Researcher: Which surface of the target, a HutD family protein, does this 67-residue minibinder cover?

Target: MQALPVVRYADLSAQPWKNGKGVSRTVLSDSDARGAWSWKVSVAEISQAQPYSQYPGIQRIQVALGPGEIDLNIGGQAHRLHAGEQVAFAGEDEVSVAPLGTGFLALNLMFVGEKWEAKVSTIGAASLRATSGEGKILVAQDEYCRADGEPLARLDALIVPAESQVTTAGHFYLVAFTPLAKVSDSEA

Starting binder: MFLPFNIFDALADFLKNSPDNFDEDGEFDFKGFRFRRLKDGDTYEVYRLDDDGDEIELALIRFPKRR

Modeller: It covers the target's N-terminal strand and a neighbouring hydrophobic patch that includes P5, L28, W39, I137, I159 and P161. The binder's first helix lies on that patch, while its fourth strand runs alongside the target's strand. Every structure and outcome here is a prediction from modelled complexes, not a measurement.

Researcher: The first round tries F2S+D9V. What do those binder residues do?

Modeller: F2, in a loop, grazes target S38 and K115, while D9, in the first helix, has no steady partner. The result is a predicted loss, and the variant cannot be placed reliably on the target. Such sparse contacts don't explain why.

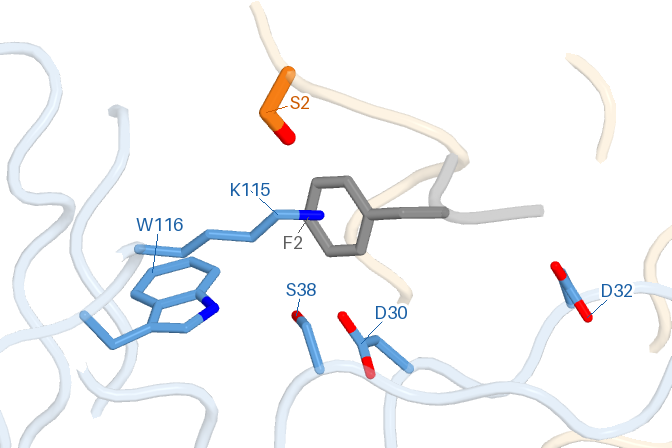
F2S laid onto the earlier pose near target S38 and K115, with the old side chain gray, the new one orange and target residues blue. Each close-up shows one of several predicted models, with close polar atoms joined by dashes; the text goes by what most predictions agree on, which may be fewer bonds.

Researcher: What about D9L+A59L+R62V?

Modeller: Besides D9, this changes two fourth-strand residues. A59 lightly touches target L28, and R62 forms a backbone hydrogen bond with target V6 while lying against the like-charged R8. It gives a predicted loss, with no dependable pose. Any relief of charge repulsion is apparently outweighed by other effects.

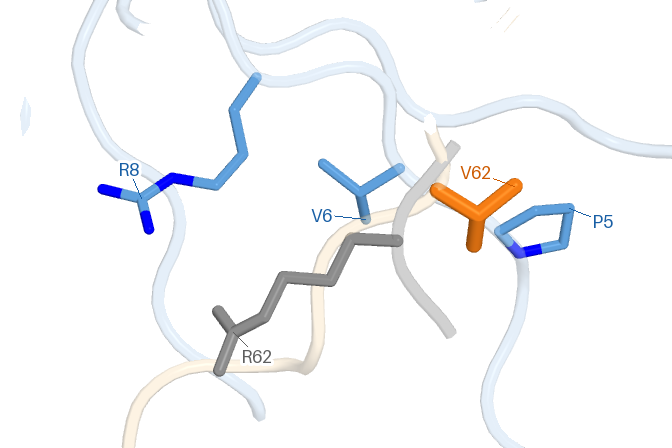
R62V laid onto the earlier pose beside target P5, V6 and R8.

Researcher: And L11E alone?

Modeller: L11 reaches from the helix to target P5, I159 and P161. A loss is predicted, and the binder's position becomes uncertain. Burying a carboxylate among those nonpolar side chains probably costs water contacts that nothing replaces.

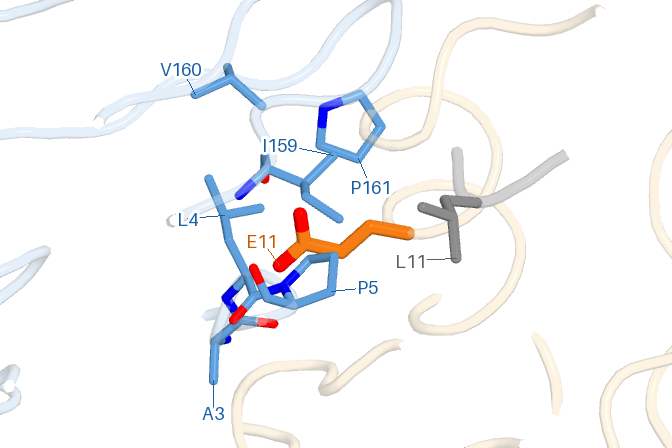
L11E superposed on the earlier pose near target P5, I159 and P161.

Researcher: How does I7Y+L58H+F63M fare?

Modeller: Helix residue I7 rests on target L28 and W39. On the binder's strand, L58 meets target S31 and F63 covers target P5. This is a predicted loss without a trustworthy pose. The added polar groups may fit poorly, but the replacements cannot be judged separately.

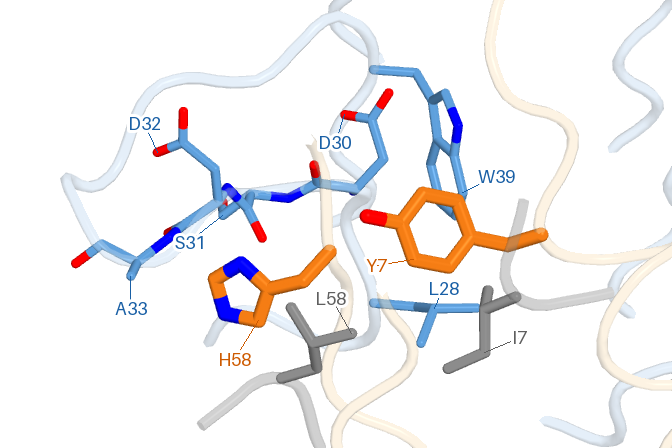
I7Y and L58H with target L28, S31 and W39.

Researcher: What happens with F8Y+F63D?

Modeller: F8 sits centrally against target L28, W39, G135, I137 and I159, and F63 lies on target P5. The pair brings a predicted loss and no settled placement. Both put polar groups against nonpolar surface, so either could be responsible.

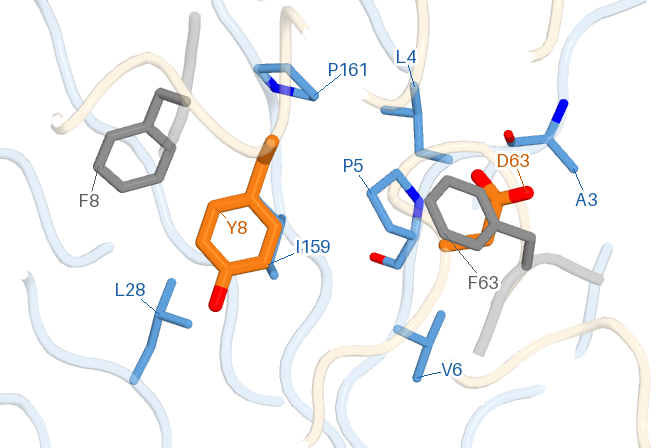
F8Y and F63D laid onto the earlier pose near target P5, L28 and I159.

Researcher: And I7V+A12Q+A59Y?

Modeller: I7 contacts target L28 and W39, helix residue A12 skims target P161 and A162, and A59 just reaches target L28. The prediction is a loss, with the new contacts unresolved. Valine may leave a gap, or the larger side chains may crowd the alanine sites.

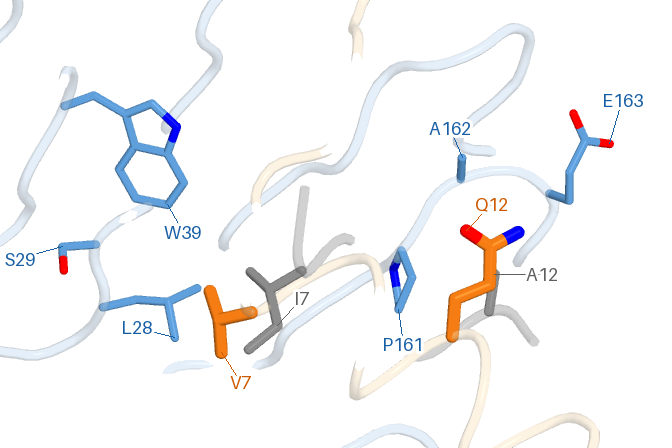
I7V and A12Q with target L28, W39, P161 and A162.

Researcher: What does I7F+A59I do?

Modeller: Both old residues face target L28, and I7 also meets W39 there. Enlarging them gives a predicted loss and no reliable complex. Since both stay hydrophobic, shape is a likelier problem than polarity.

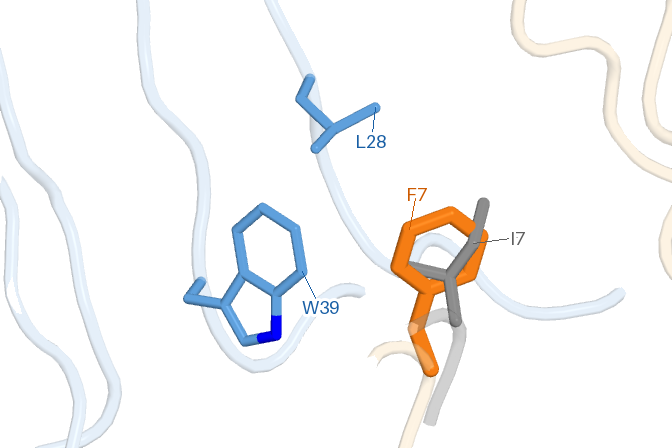
I7F beside target L28 and W39.

Researcher: How about L58V+F63E+P64K?

Modeller: These fourth-strand residues touch target S31, P5 and A3, respectively. The round ends in a predicted loss, with the arrangement unclear. A charge replacing the ring over target P5 is a plausible cause, though it isn't isolated.

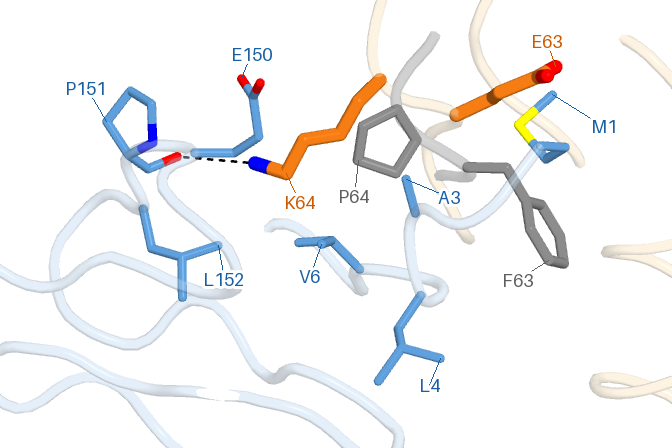
P64K and F63E with target A3, L4, V6 and E150.

Researcher: What comes of L60A?

Modeller: L60, on the same strand, leans on target D11. Predicted binding is essentially unchanged, so the starting design remains the running best. The alanine only brushes target V7, and binder R66 gains a hydrogen bond to the backbone of target M1. Leucine against an aspartate probably contributes little.

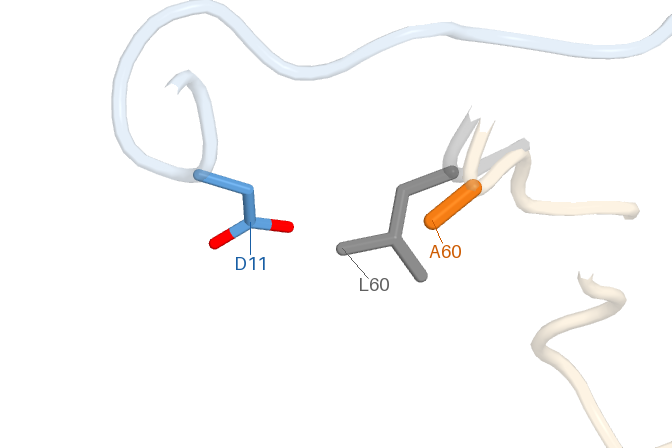
L60A beside target D11.

Researcher: And D9N?

Modeller: D9 has no steady contact with the target. Replacing it yields a predicted loss and an uncertain pose, which the contacts don't explain. A negative charge near a helix's beginning often stabilizes it, and asparagine, valine and leucine would all give that up.

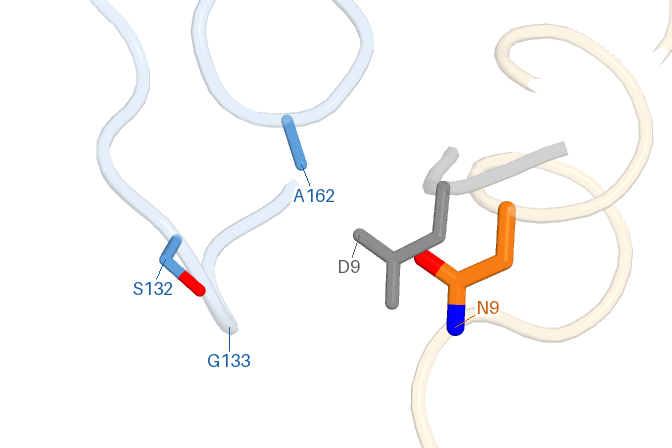
D9N near target S132, G133 and A162.

Researcher: What about L11H+L58F?

Modeller: L11 nestles against target P5, I159 and P161, and L58 against target S31. A predicted loss follows, with no firm placement. Like glutamate, histidine may be too polar for position 11, although L58F could contribute.

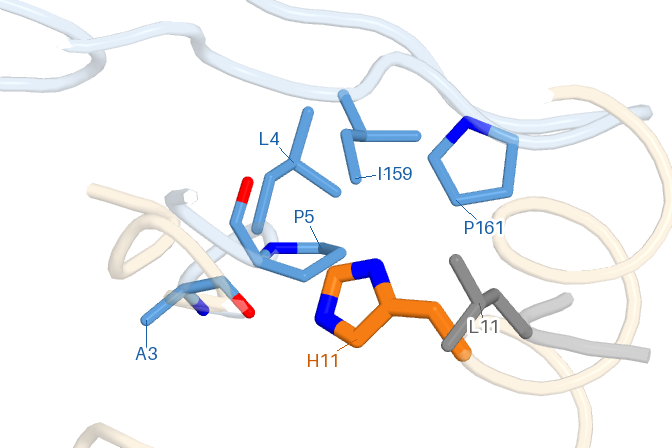
L11H overlaid on the earlier pose near target P5, I159 and P161.

Researcher: How does F8I+I61V turn out?

Modeller: F8 fills the patch around target L28, W39 and I159, while I61 reaches from the fourth strand to target P5 and I159. Together the replacements give a predicted loss, and no pose is convincing. Isoleucine may be unable to cover what the broad ring does.

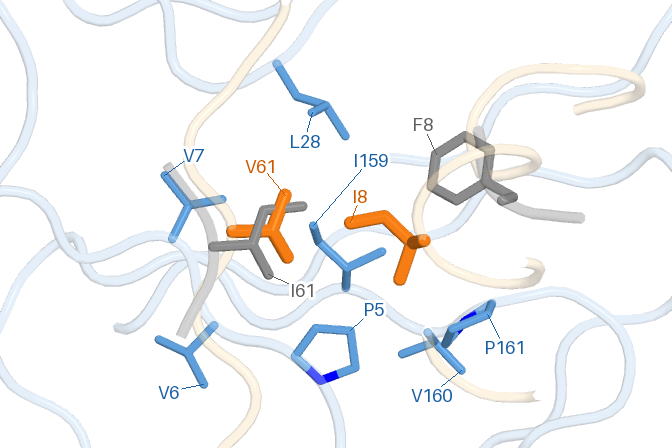
F8I and I61V laid onto the earlier pose near target P5, L28 and I159.

Researcher: And I61V by itself?

Modeller: This removes one methyl group from the side chain pressing on target P5 and I159. It produces a large predicted gain and becomes the running best. V61 only lightly touches target P5, V6, V7 and I159. Binder I7 adds packing and a backbone hydrogen bond with target D30, and binder I56 shifts from target A33 to G35. The smaller residue probably lets the binder settle better. It also points to F8I as the cause of the previous loss.

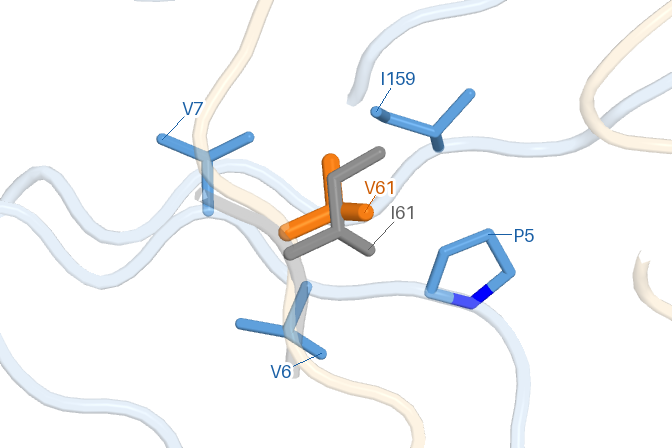
I61V with target P5, V6, V7 and I159.

Researcher: From that design, what does A12V+R62H do?

Modeller: A12 grazes target P161 and A162, and R62 pairs its backbone with target V6, close to R8. The predicted loss is large, and the binder has no dependable position. Valine suits helices less well than alanine, and histidine might disturb the strand pairing, but neither is tested alone.

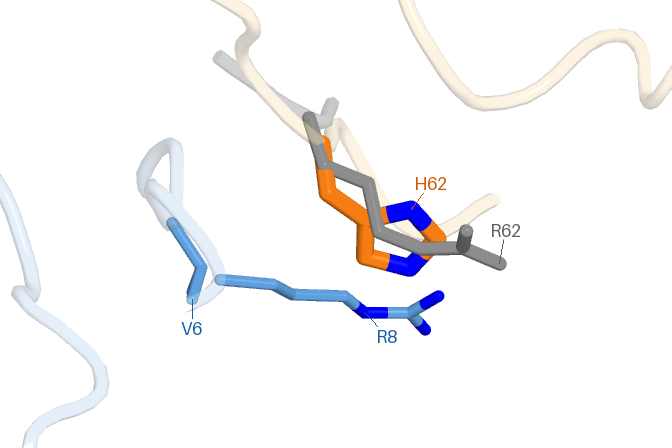
R62H beside target V6 and R8.

Researcher: What about F8R+L58Q+V61L?

Modeller: F8 now reaches target F177 as well as its earlier partners. L58 lies on target S29 and D30, with backbone hydrogen bonding to S29, and V61 skims the surface around target P5. This is a large predicted loss, with no reliable pose. Arginine in the hydrophobic patch is a likely cause, though leucine may also crowd position 61.

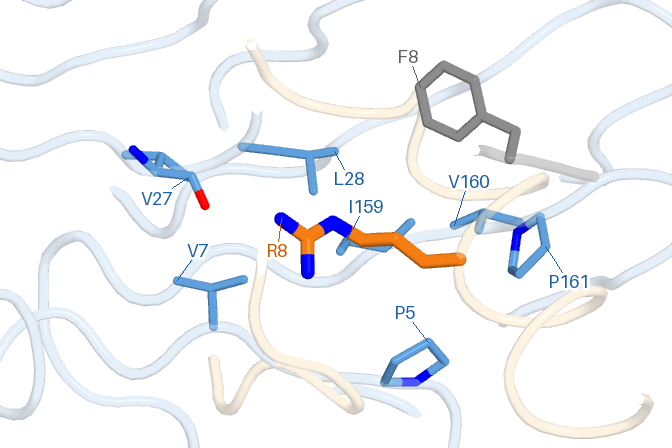
F8R superposed on the earlier pose near target L28 and I159.

Researcher: And L15S+D52E+D54N?

Modeller: Helix residue L15 touches target Q2 and makes a backbone hydrogen bond to it. D52, in a loop, and D54, in the fourth strand, have no steady partners. A predicted gain makes this the running best. S15 lightly contacts target Q2 and P5, E52 and N54 still lack partners, and binder D51 now rests on target R34. Serine may suit the target's polar tip, or removing a negative charge may help near target D30 and D32. The credit cannot be divided.

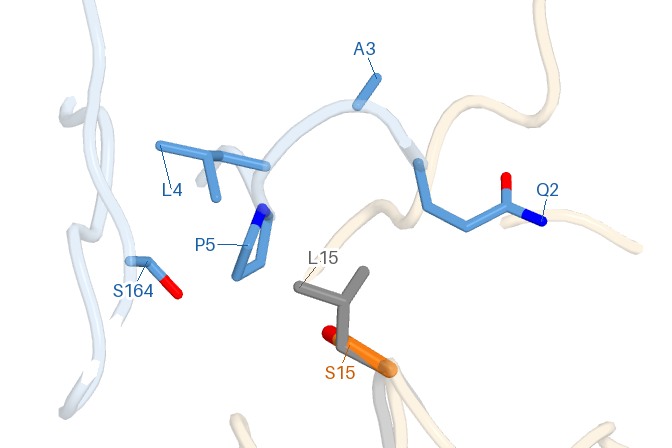
L15S with target Q2, A3 and P5.

Researcher: What follows from E57F+P64V?

Modeller: On the fourth strand, E57 just brushes target S29 and P64 sits on target A3. The pair gives a predicted gain and is carried forward. F57 still hardly meets target S29, but V64 forms a backbone hydrogen bond with target L4 and contacts target V6 and E150. Binder N6 and D9 gain hydrogen bonds to the backbone of target G133, and binder A12 settles on target A162, while binder R48 and D51 leave target A33 and R34. Proline lacks a backbone NH, so valine plausibly extends the strand pairing, although E57F may contribute too.

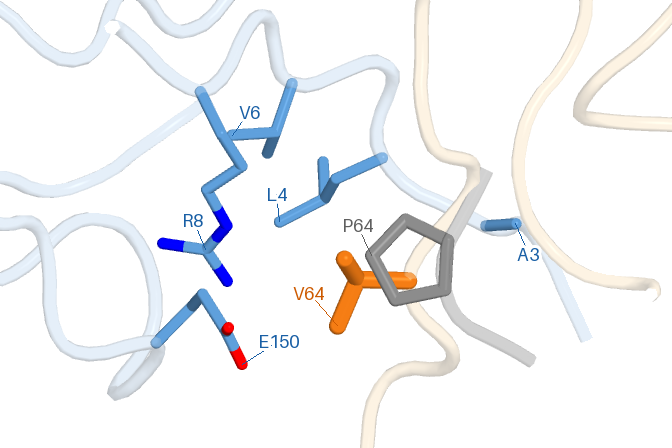
P64V with target A3, L4, V6 and E150.

Researcher: How does F33E fare?

Modeller: F33, in the binder's second strand, makes only glancing contact with target D30. The outcome is a predicted loss, so the running best stands. E33 finds no steady partner. Binder F57 gains a backbone hydrogen bond to target S29, but binder F8 leaves target F177, and binder D9 and S15 lose hydrogen bonds to the backbones of target G133 and A3. Repulsion from target D30, or poorer packing within the binder, may shift the interface.

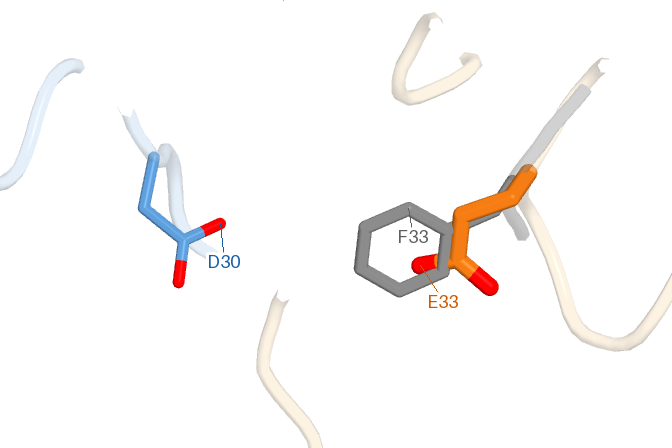
F33E near target D30.

Researcher: Which design is best overall?

Modeller: The one carrying L15S+D52E+D54N+E57F+I61V+P64V, a large predicted gain over the start, with a confidently modelled interface.

Its sequence: MFLPFNIFDALADFSKNSPDNFDEDGEFDFKGFRFRRLKDGDTYEVYRLDDEGNEIFLALVRFVKRR

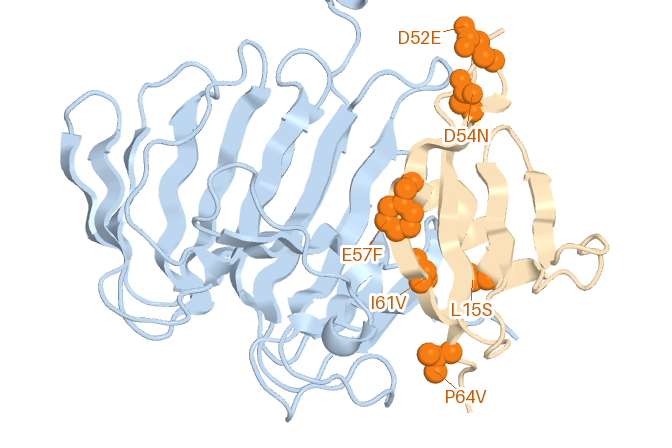
The whole final complex, with the target pale blue, the binder pale orange and side chains that differ from the start as orange spheres.

Researcher: So what does this target want from a binder?

Modeller: The predictions favor a hydrophobic helix face, with binder I7 on target L28 and W39, the ring of F8 across the central patch, and L11 on target P5 and I159. Polar binder residues flank it: N6 and D9 bond to target G133, and S15 to target Q2 and A3. At position 9, aspartate is preferred even over asparagine.

They also favor a strand that pairs through its backbone, joining binder L58, R62 and V64 to target S29, V6 and L4. Position 64 therefore seems to want a backbone NH, and position 61 does much better with valine than with isoleucine. Binder F63 covers target P5, binder R48 and R62 form salt bridges with target D30 and D11, and position 60 tolerates alanine.

The clearest things to avoid are glutamate at binder positions 11 and 33 and isoleucine at 8. Bulk at 12 or 59 and negative charge at 63 also look unfavorable, though that evidence comes only from combined replacements.